Nanobody replacements against a Microcoleus four-helix bundle protein

The target, a four-helix bundle protein from an unclassified Microcoleus, or possibly one domain of it: MSHREQYIWQRGIYLCQLCYELTKSFHPSELYGITSQIRCASVSIPANIAEGYGRVTRQEYIRYLRIALGSLRELDTHLVISEKVGFAAL

The starting nanobody: QVQLQESGGGLVQAGGSLRLSCAASGSSVSNYSIGWYRQAPGKLRELVAAIFSTGNTSYADSVKGRFTISRDNAKNTVYLQMNSLKAEDTAVYYCNAARLGARLLPEYWGQGTQVTVSS

The predicted pose of the binder on its target:
């Protein structure tokens, strides 16, 4: 269990790096628009995984993983929007 | 979709060097973030180096200054130069290609190449 939890955190960090690399190419006018939204959602994923890892009970741990999953769904939506409006060739 | 094939693994003495290759087919490596992962028995698979489509690179702290990732677009190949190898670098090394997409993070993995560092 411990190793799997660290793996999903590491994967969350990598996802965040990819999001920052992708959004570097977005027009500067989006810095406080979709760029900010993508980056915020992406950093929330590993942050909530880490927060849950530090919790005492399994139920609290699972609660934080669900928050991270919500952020993942939000990020997915932002990426779809970015492709459809032409910000990214995804 | 991209197919990845690792090569260059083997047995090497501590302090030595090895260069891993990740040859890609089906798509250009420049369209992807290419990462090298490693996994030793009983340990977590970890990302050791990545080269992003932008050309930017990232390294795990445990390999900074010793490993260098590079990309040769003409050969459609990504390299991991591993210097000053230590016993703790012993692992199966995997090449990974990822890019963000509408389905979030489609990924492709190679089959892995063994690196063994003898004391």
């Amino acid at each position: 269990m411990s190793h799997r939890e660290q793996y999903i955190w590491q994967r969350g960090i990598y996802l965040c790096q990819l999001c920052y690399e992708l959004t570097k190419s977005f027009h500067p006018s989006e810095l406080y628009g979709i760029t900010s939204q993508i980056r915020c959602a992406s950093v929330s994923i590993p942050a909530n995984i880490a927060e849950g890892y530090g919790r005492v009970t399994r139920q609290e741990y699972i609660r934080y993983l669900r928050i991270a999953l919500g952020s993942l769904r939000e990020l997915d939506t932002h990426l779809v929007i970015s492709e459809k409006v032409g910000f990214a060739a995804l | 979709q991209v197919q990845l094939q690792e090569s260059g693994g083997g047995l090497v003495q501590a302090g030595g060097s090895l260069r891993l290759s990740c040859a890609a087919s089906g798509s250009s490596v420049s369209n992807y973030s290419i990462g090298w992962y490693r996994q030793a028995p009983g340990k977590l698979r970890e990302l050791v180096a990545a080269i992003f489509s932008t050309g930017n690179t990232s390294y795990a702290d445990s390999v900074k200054g010793r490993f260098t990732i590079s990309r040769d677009n003409a050969k459609n190949t990504v390299y991991l130069q591993m210097n000053s190898l230590k016993a703790e670098d012993t692992a199966v090394y995997y090449c990974n290609a990822a890019r963000l997409g509408a389905r979030l993070l489609p990924e492709y993995w190679g089959q892995g190449t063994q690196v063994t560092v003898s004391s």

The site is mostly helical. The binder's CDR2 loop lies against target Tyr14, Gln17, Leu18 and Glu21, while CDR3 covers a leucine-rich patch and joins the framework in holding target Arg11. Numbering is sequential along each chain and follows no antibody scheme. All structures and outcomes here are computed predictions, and real binding may differ. Each mutant is built on and compared with the current lead, initially the starting nanobody.

The first mutant changes binder Gly35 to Trp, in CDR1, where the glycine only grazes target Tyr14. The result is a large predicted loss, with no reliable model of the complex. There is probably too little room beside Tyr14 for a bulky indole ring.

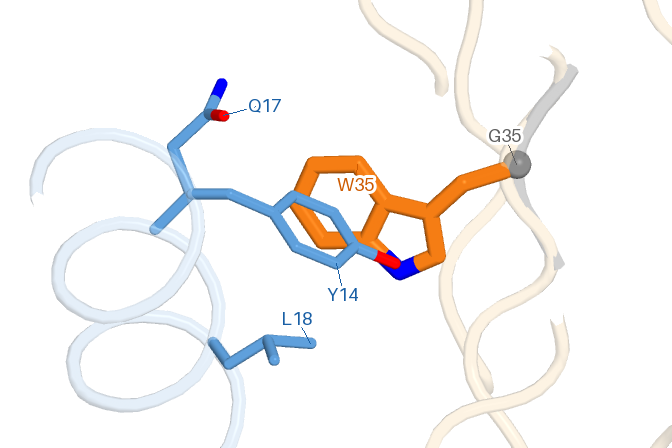
Gly35 to Trp, overlaid on the earlier pose near target Tyr14, Gln17 and Leu18, with old side chains gray, new ones orange and target residues blue in all close-ups. Only one of the repeated predictions is pictured each time, with dashes for its possible hydrogen bonds; some don't hold up in repeat predictions, and the text doesn't count them.

Also in CDR1, binder Ser33 hydrogen-bonds to target Tyr14. Changing Ser33 to Arg is predicted to weaken binding greatly, and the binder has no dependable placement. A long, charged side chain may fit poorly against the largely nonpolar Tyr14 and Leu18.

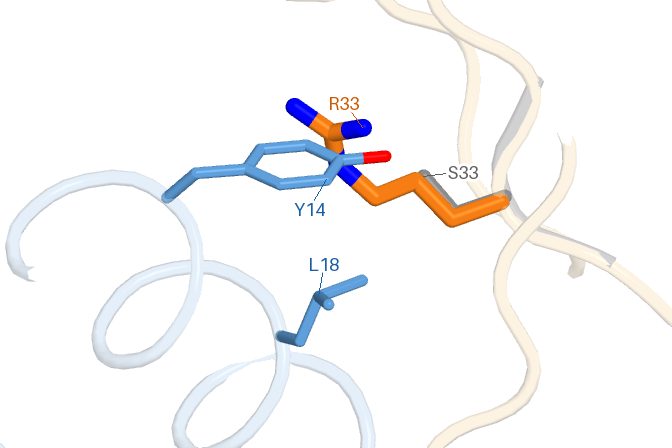
Ser33 to Arg, overlaid on the earlier pose beside target Tyr14 and Leu18.

In CDR2, the replacement Ser58 to Thr alters a hydrogen-bond partner of target Gln17. Predicted binding is about unchanged, so the current lead stays. Threonine makes the same bond, which suggests that the hydroxyl does the work and the extra methyl is merely tolerated.

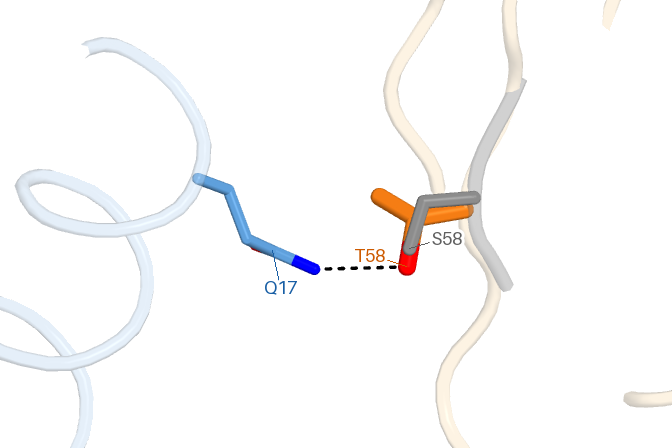
Ser58 to Thr, with target Gln17.

The next mutant combines Thr54 to His in CDR2 with Leu100 to Val and Ala102 to Gln in CDR3. Thr54 hydrogen-bonds to target Glu21, Leu100 packs against Leu18, Cys19, Leu22 and Leu79, and Ala102 skims Asp76, Val80 and Glu83. The calculation strongly disfavors the set and gives no trustworthy complex. Valine's shorter reach or a lost bond to Glu21 could be responsible, but the effects cannot be separated.

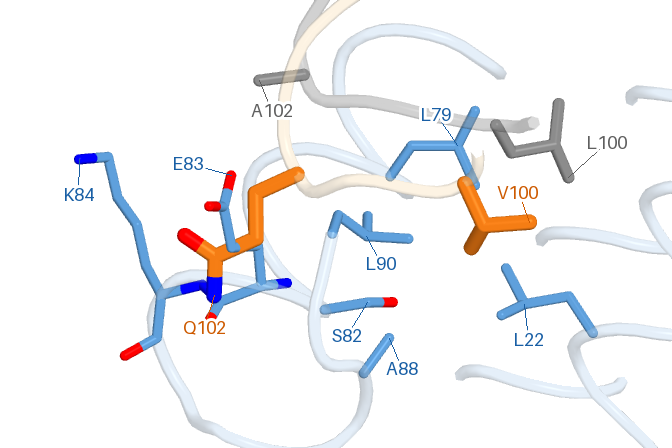
Leu100 to Val and Ala102 to Gln, overlaid on the earlier pose near target Leu22, Leu79, Glu83 and Leu90.

Within CDR3, Asn96 to Tyr is tried with Leu100 to Ile and Ala102 to Tyr. Asn96 has only slight contact with target Tyr14, Leu100 sits in the leucine-rich patch, and Ala102 lies lightly by Val80 and Glu83. Together they bring a large predicted loss and an uncertain binding position. The added rings may crowd the interface, or isoleucine's earlier branching may spoil the fit.

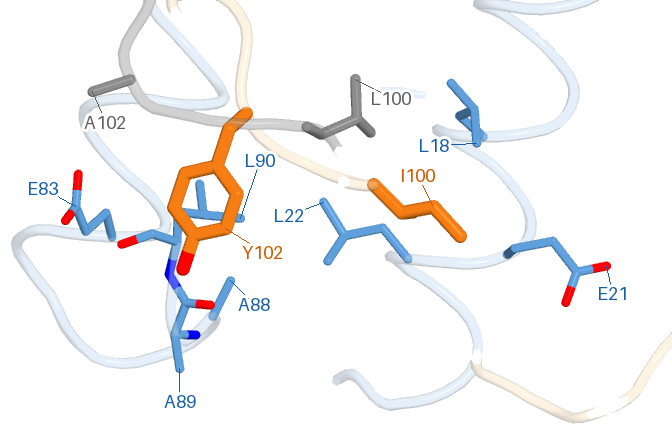
Leu100 to Ile and Ala102 to Tyr, overlaid on the earlier pose near target Leu18, Leu22, Glu83 and Leu90.

Another mutant carries Ser33 to Ala, Ser53 to Glu and Ala102 to Pro, one in each CDR. Ser33 bonds to target Tyr14, Ser53 has no consistent partner, and Ala102 brushes the helix bearing Val80. This combination is predicted to weaken binding sharply, and no convincing complex emerges. Proline could distort CDR3, or the glutamate could repel target Glu21, though neither is tested alone.

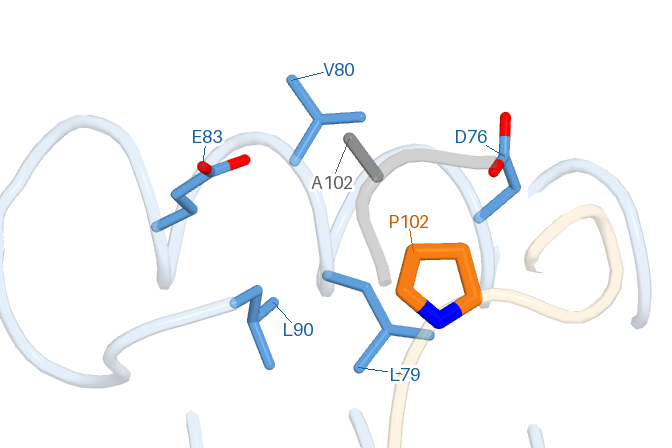
Ala102 to Pro, overlaid on the earlier pose near target Asp76, Leu79, Val80 and Glu83.

Ser33 to Ala is next combined with Ala98 to Met and Leu105 to Tyr in CDR3. Beforehand, Ser33 bonds to target Tyr14, Ala98 just reaches that ring, and Leu105 rests on Leu18. The mutant is favored by the calculation and becomes the current lead. Ala33 now packs against Leu18 and Met98 against Tyr14 and Leu18, while Tyr105 only grazes Leu90. Elsewhere, binder Ala50 meets Tyr14, Arg99 bonds to the Leu90 backbone, Leu100 trades Leu79 for Leu15, and Leu104 leaves Leu75. Better nonpolar coverage of Tyr14 and Leu18 is a plausible cause, although the credit belongs to the set.

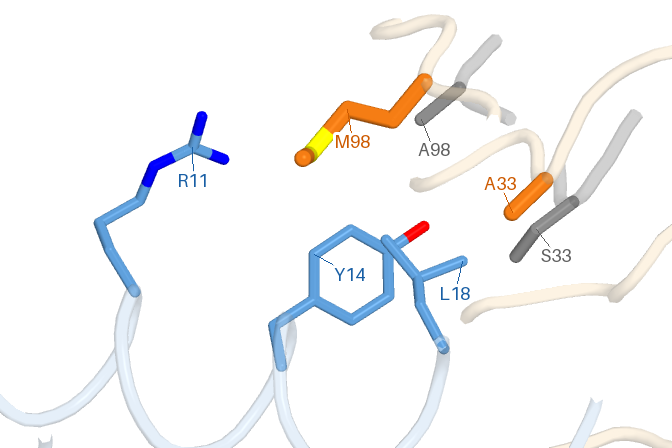
Ala98 to Met and Ser33 to Ala, with target Arg11, Tyr14 and Leu18.

Binder Asn56, in CDR2, both hydrogen-bonds to and packs against target Glu21. With Asn56 to Lys, the predicted loss is large and the binding position is unreliable. Although lysine complements the glutamate's charge, it may be too long to reproduce the amide's close fit, and target Lys24 nearby could repel it.

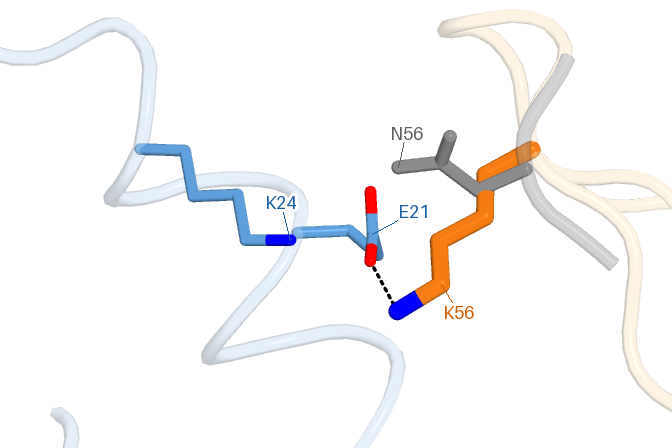
Asn56 to Lys, with target Glu21 and Lys24.

Glu107 to Gln changes the CDR3 residue that forms a salt bridge with target Arg11. The calculation disfavors it heavily and finds no settled complex. Glutamine has nearly the same shape as glutamate, so the missing negative charge is the likely cause.

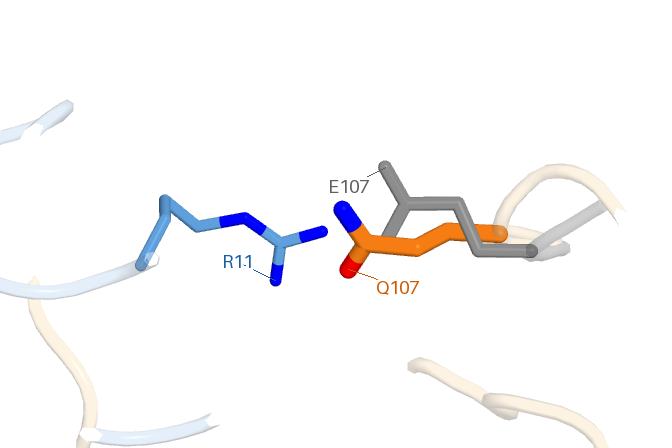
Glu107 to Gln, overlaid on the earlier pose beside target Arg11.

Back in CDR1, Ile34 has only marginal contact with target Tyr14. Ile34 to Gly is predicted to weaken binding. The marginal contact persists, so the interface offers no explanation. This side chain usually points into a nanobody's core, and removing it may loosen the support for the loops.

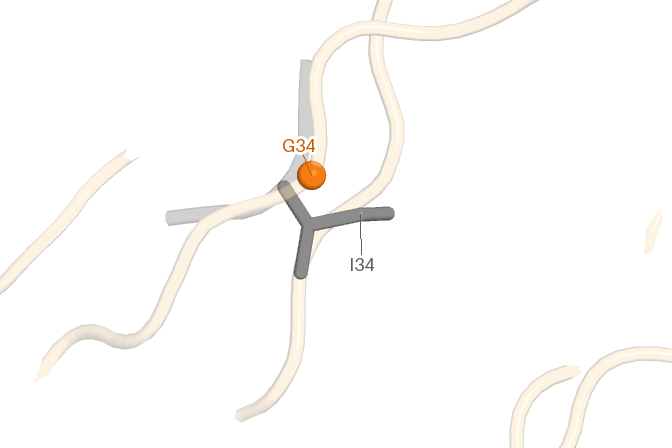
Ile34 to Gly, with no target residue close enough to be drawn.

The following mutant returns Ala33 to Ser and adds Arg99 to Thr and Ala102 to Ile. In the current lead, Ala33 lies against target Leu18, Arg99 bonds to the Leu90 backbone, and Ala102 touches Glu83 and shares a backbone hydrogen bond with Val80. A large predicted loss follows, without a dependable model of the complex. Serine at 33 was workable in the starting design, so crowding by Ile102 or the shortening of Arg99 seems more likely, but neither is isolated.

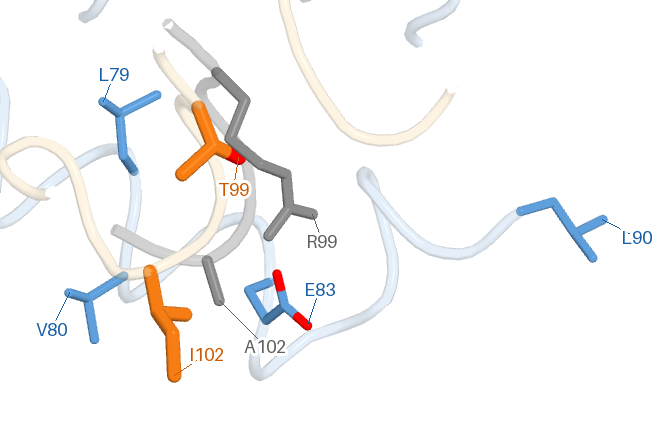
Ala102 to Ile and Arg99 to Thr, with target Leu79, Val80, Glu83 and Leu90.

Pro106 to Asp alters a CDR3 position with no regular target contact. It is predicted to strengthen binding and is carried into the current lead. Asp106 has no steady partner either, but the loop's contacts shift. Binder Leu100 regains target Leu79 and Leu104 regains Leu75, while the contacts of Arg99 with Leu90, Leu100 with Leu15 and Ala102 with Glu83 drop away. The effect appears indirect, perhaps because removing proline's rigid ring lets CDR3 settle differently.

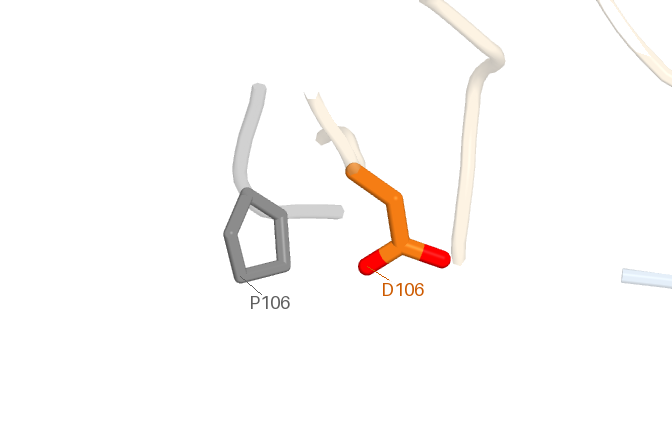
Pro106 to Asp, with no target residue near enough to be shown.

Binder Gly101, in CDR3, lightly touches target Leu79 and Leu90. Gly101 to Asn gives a predicted gain, and this mutant takes over as the current lead. Asn101 packs against Leu90, and its neighbor Ala102 now packs against Val80. A modest side chain seems to fill space that glycine leaves empty at the edge of the site.

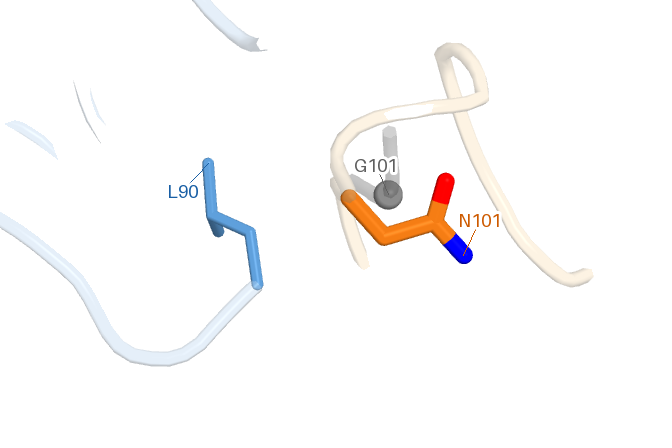
Gly101 to Asn, with target Leu90.

Ile34 to Leu revisits the CDR1 residue that scarcely reaches target Tyr14. The calculation shows no real preference, and isoleucine is retained. Leucine makes the same faint contact. Taken with the glycine mutant, this suggests that the position needs nonpolar bulk more than an exact shape.

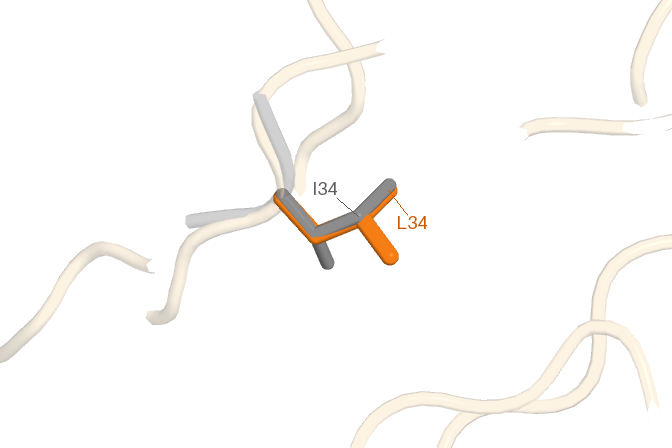
Ile34 to Leu, with no target residue within drawing distance.

Asn101 to Trp replaces the side chain now resting on target Leu90. This is strongly disfavored by the calculation. Tryptophan still packs against Leu90, but binder Ala102 loses Val80 and Leu104 loses its backbone hydrogen bond to Asp76. The large ring probably pushes the loop away from that helix.

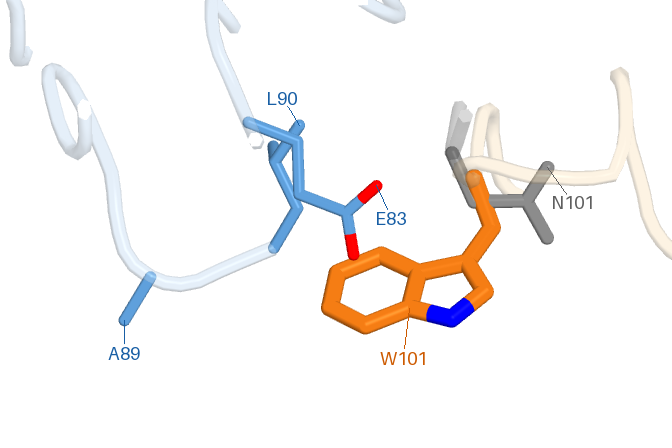
Asn101 to Trp, with target Glu83, Ala89 and Leu90.

Leu100 to Tyr changes the CDR3 residue seated among target Leu18, Cys19, Leu22 and Leu79. The predicted loss is large. Tyr100 keeps Leu79, but shifts toward Leu15 and Leu75 and hydrogen-bonds to Asp76, while binder Leu104 loses Leu75 and both its packing and its backbone bond with Asp76. Tyrosine apparently fits leucine's pocket poorly and disturbs its neighbor, a cost the new hydrogen bond does not repay.

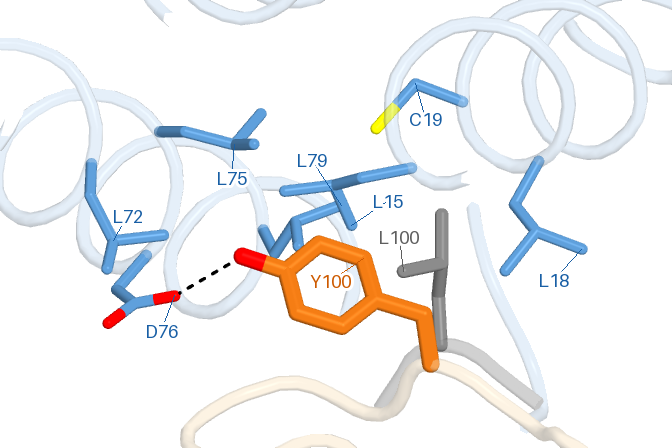
Leu100 to Tyr, with target Leu15, Leu18, Cys19, Leu75, Asp76 and Leu79.

The best design overall carries Ser33 to Ala, Ala98 to Met, Gly101 to Asn, Leu105 to Tyr and Pro106 to Asp. It shows a large predicted gain over the start, although its modelled interface is only moderately certain.

Its sequence: QVQLQESGGGLVQAGGSLRLSCAASGSSVSNYAIGWYRQAPGKLRELVAAIFSTGNTSYADSVKGRFTISRDNAKNTVYLQMNSLKAEDTAVYYCNAMRLNARLYDEYWGQGTQVTVSS

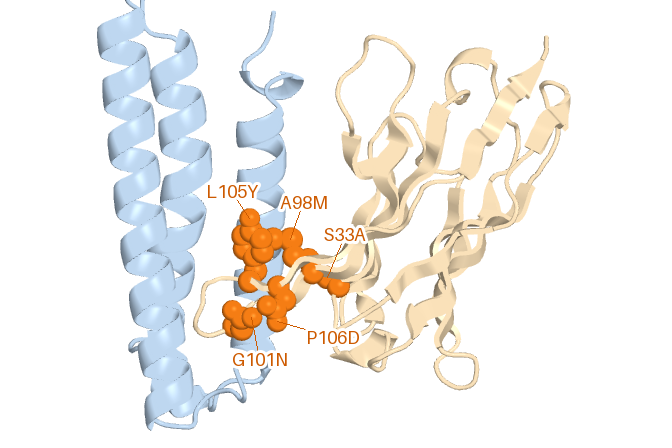
The whole final complex, with the target pale blue, the binder pale orange and the side chains that differ from the start as orange spheres.

For this target, the predictions favor a nonpolar center flanked by well-matched polar groups. Binder Leu47, Ala50, Phe52 and Met98 cover target Tyr14, with the last two also covering Leu18. Leucine suits position 100, against Leu18, Cys19, Leu22 and Leu79, while Leu104 lies on Leu72 and Leu75 and holds Asp76 through a backbone bond. Target Arg11 calls for a negative charge at binder 107, alongside the hydrogen bond from Tyr37. Short polar side chains, Thr54 and Asn56, serve Glu21, and either serine or threonine at 58 serves Gln17. A modest side chain at 101 reaches Leu90, and aspartate is preferred to proline at 106, apparently indirectly.

The predictions argue against tryptophan at binder 35 or 101, arginine at 33, lysine at 56, tyrosine at 100, neutralizing 107 and stripping the side chain from 34. Alanine is the cautious choice at 102, since every mutant that replaces it is disfavored, though always in company with other replacements.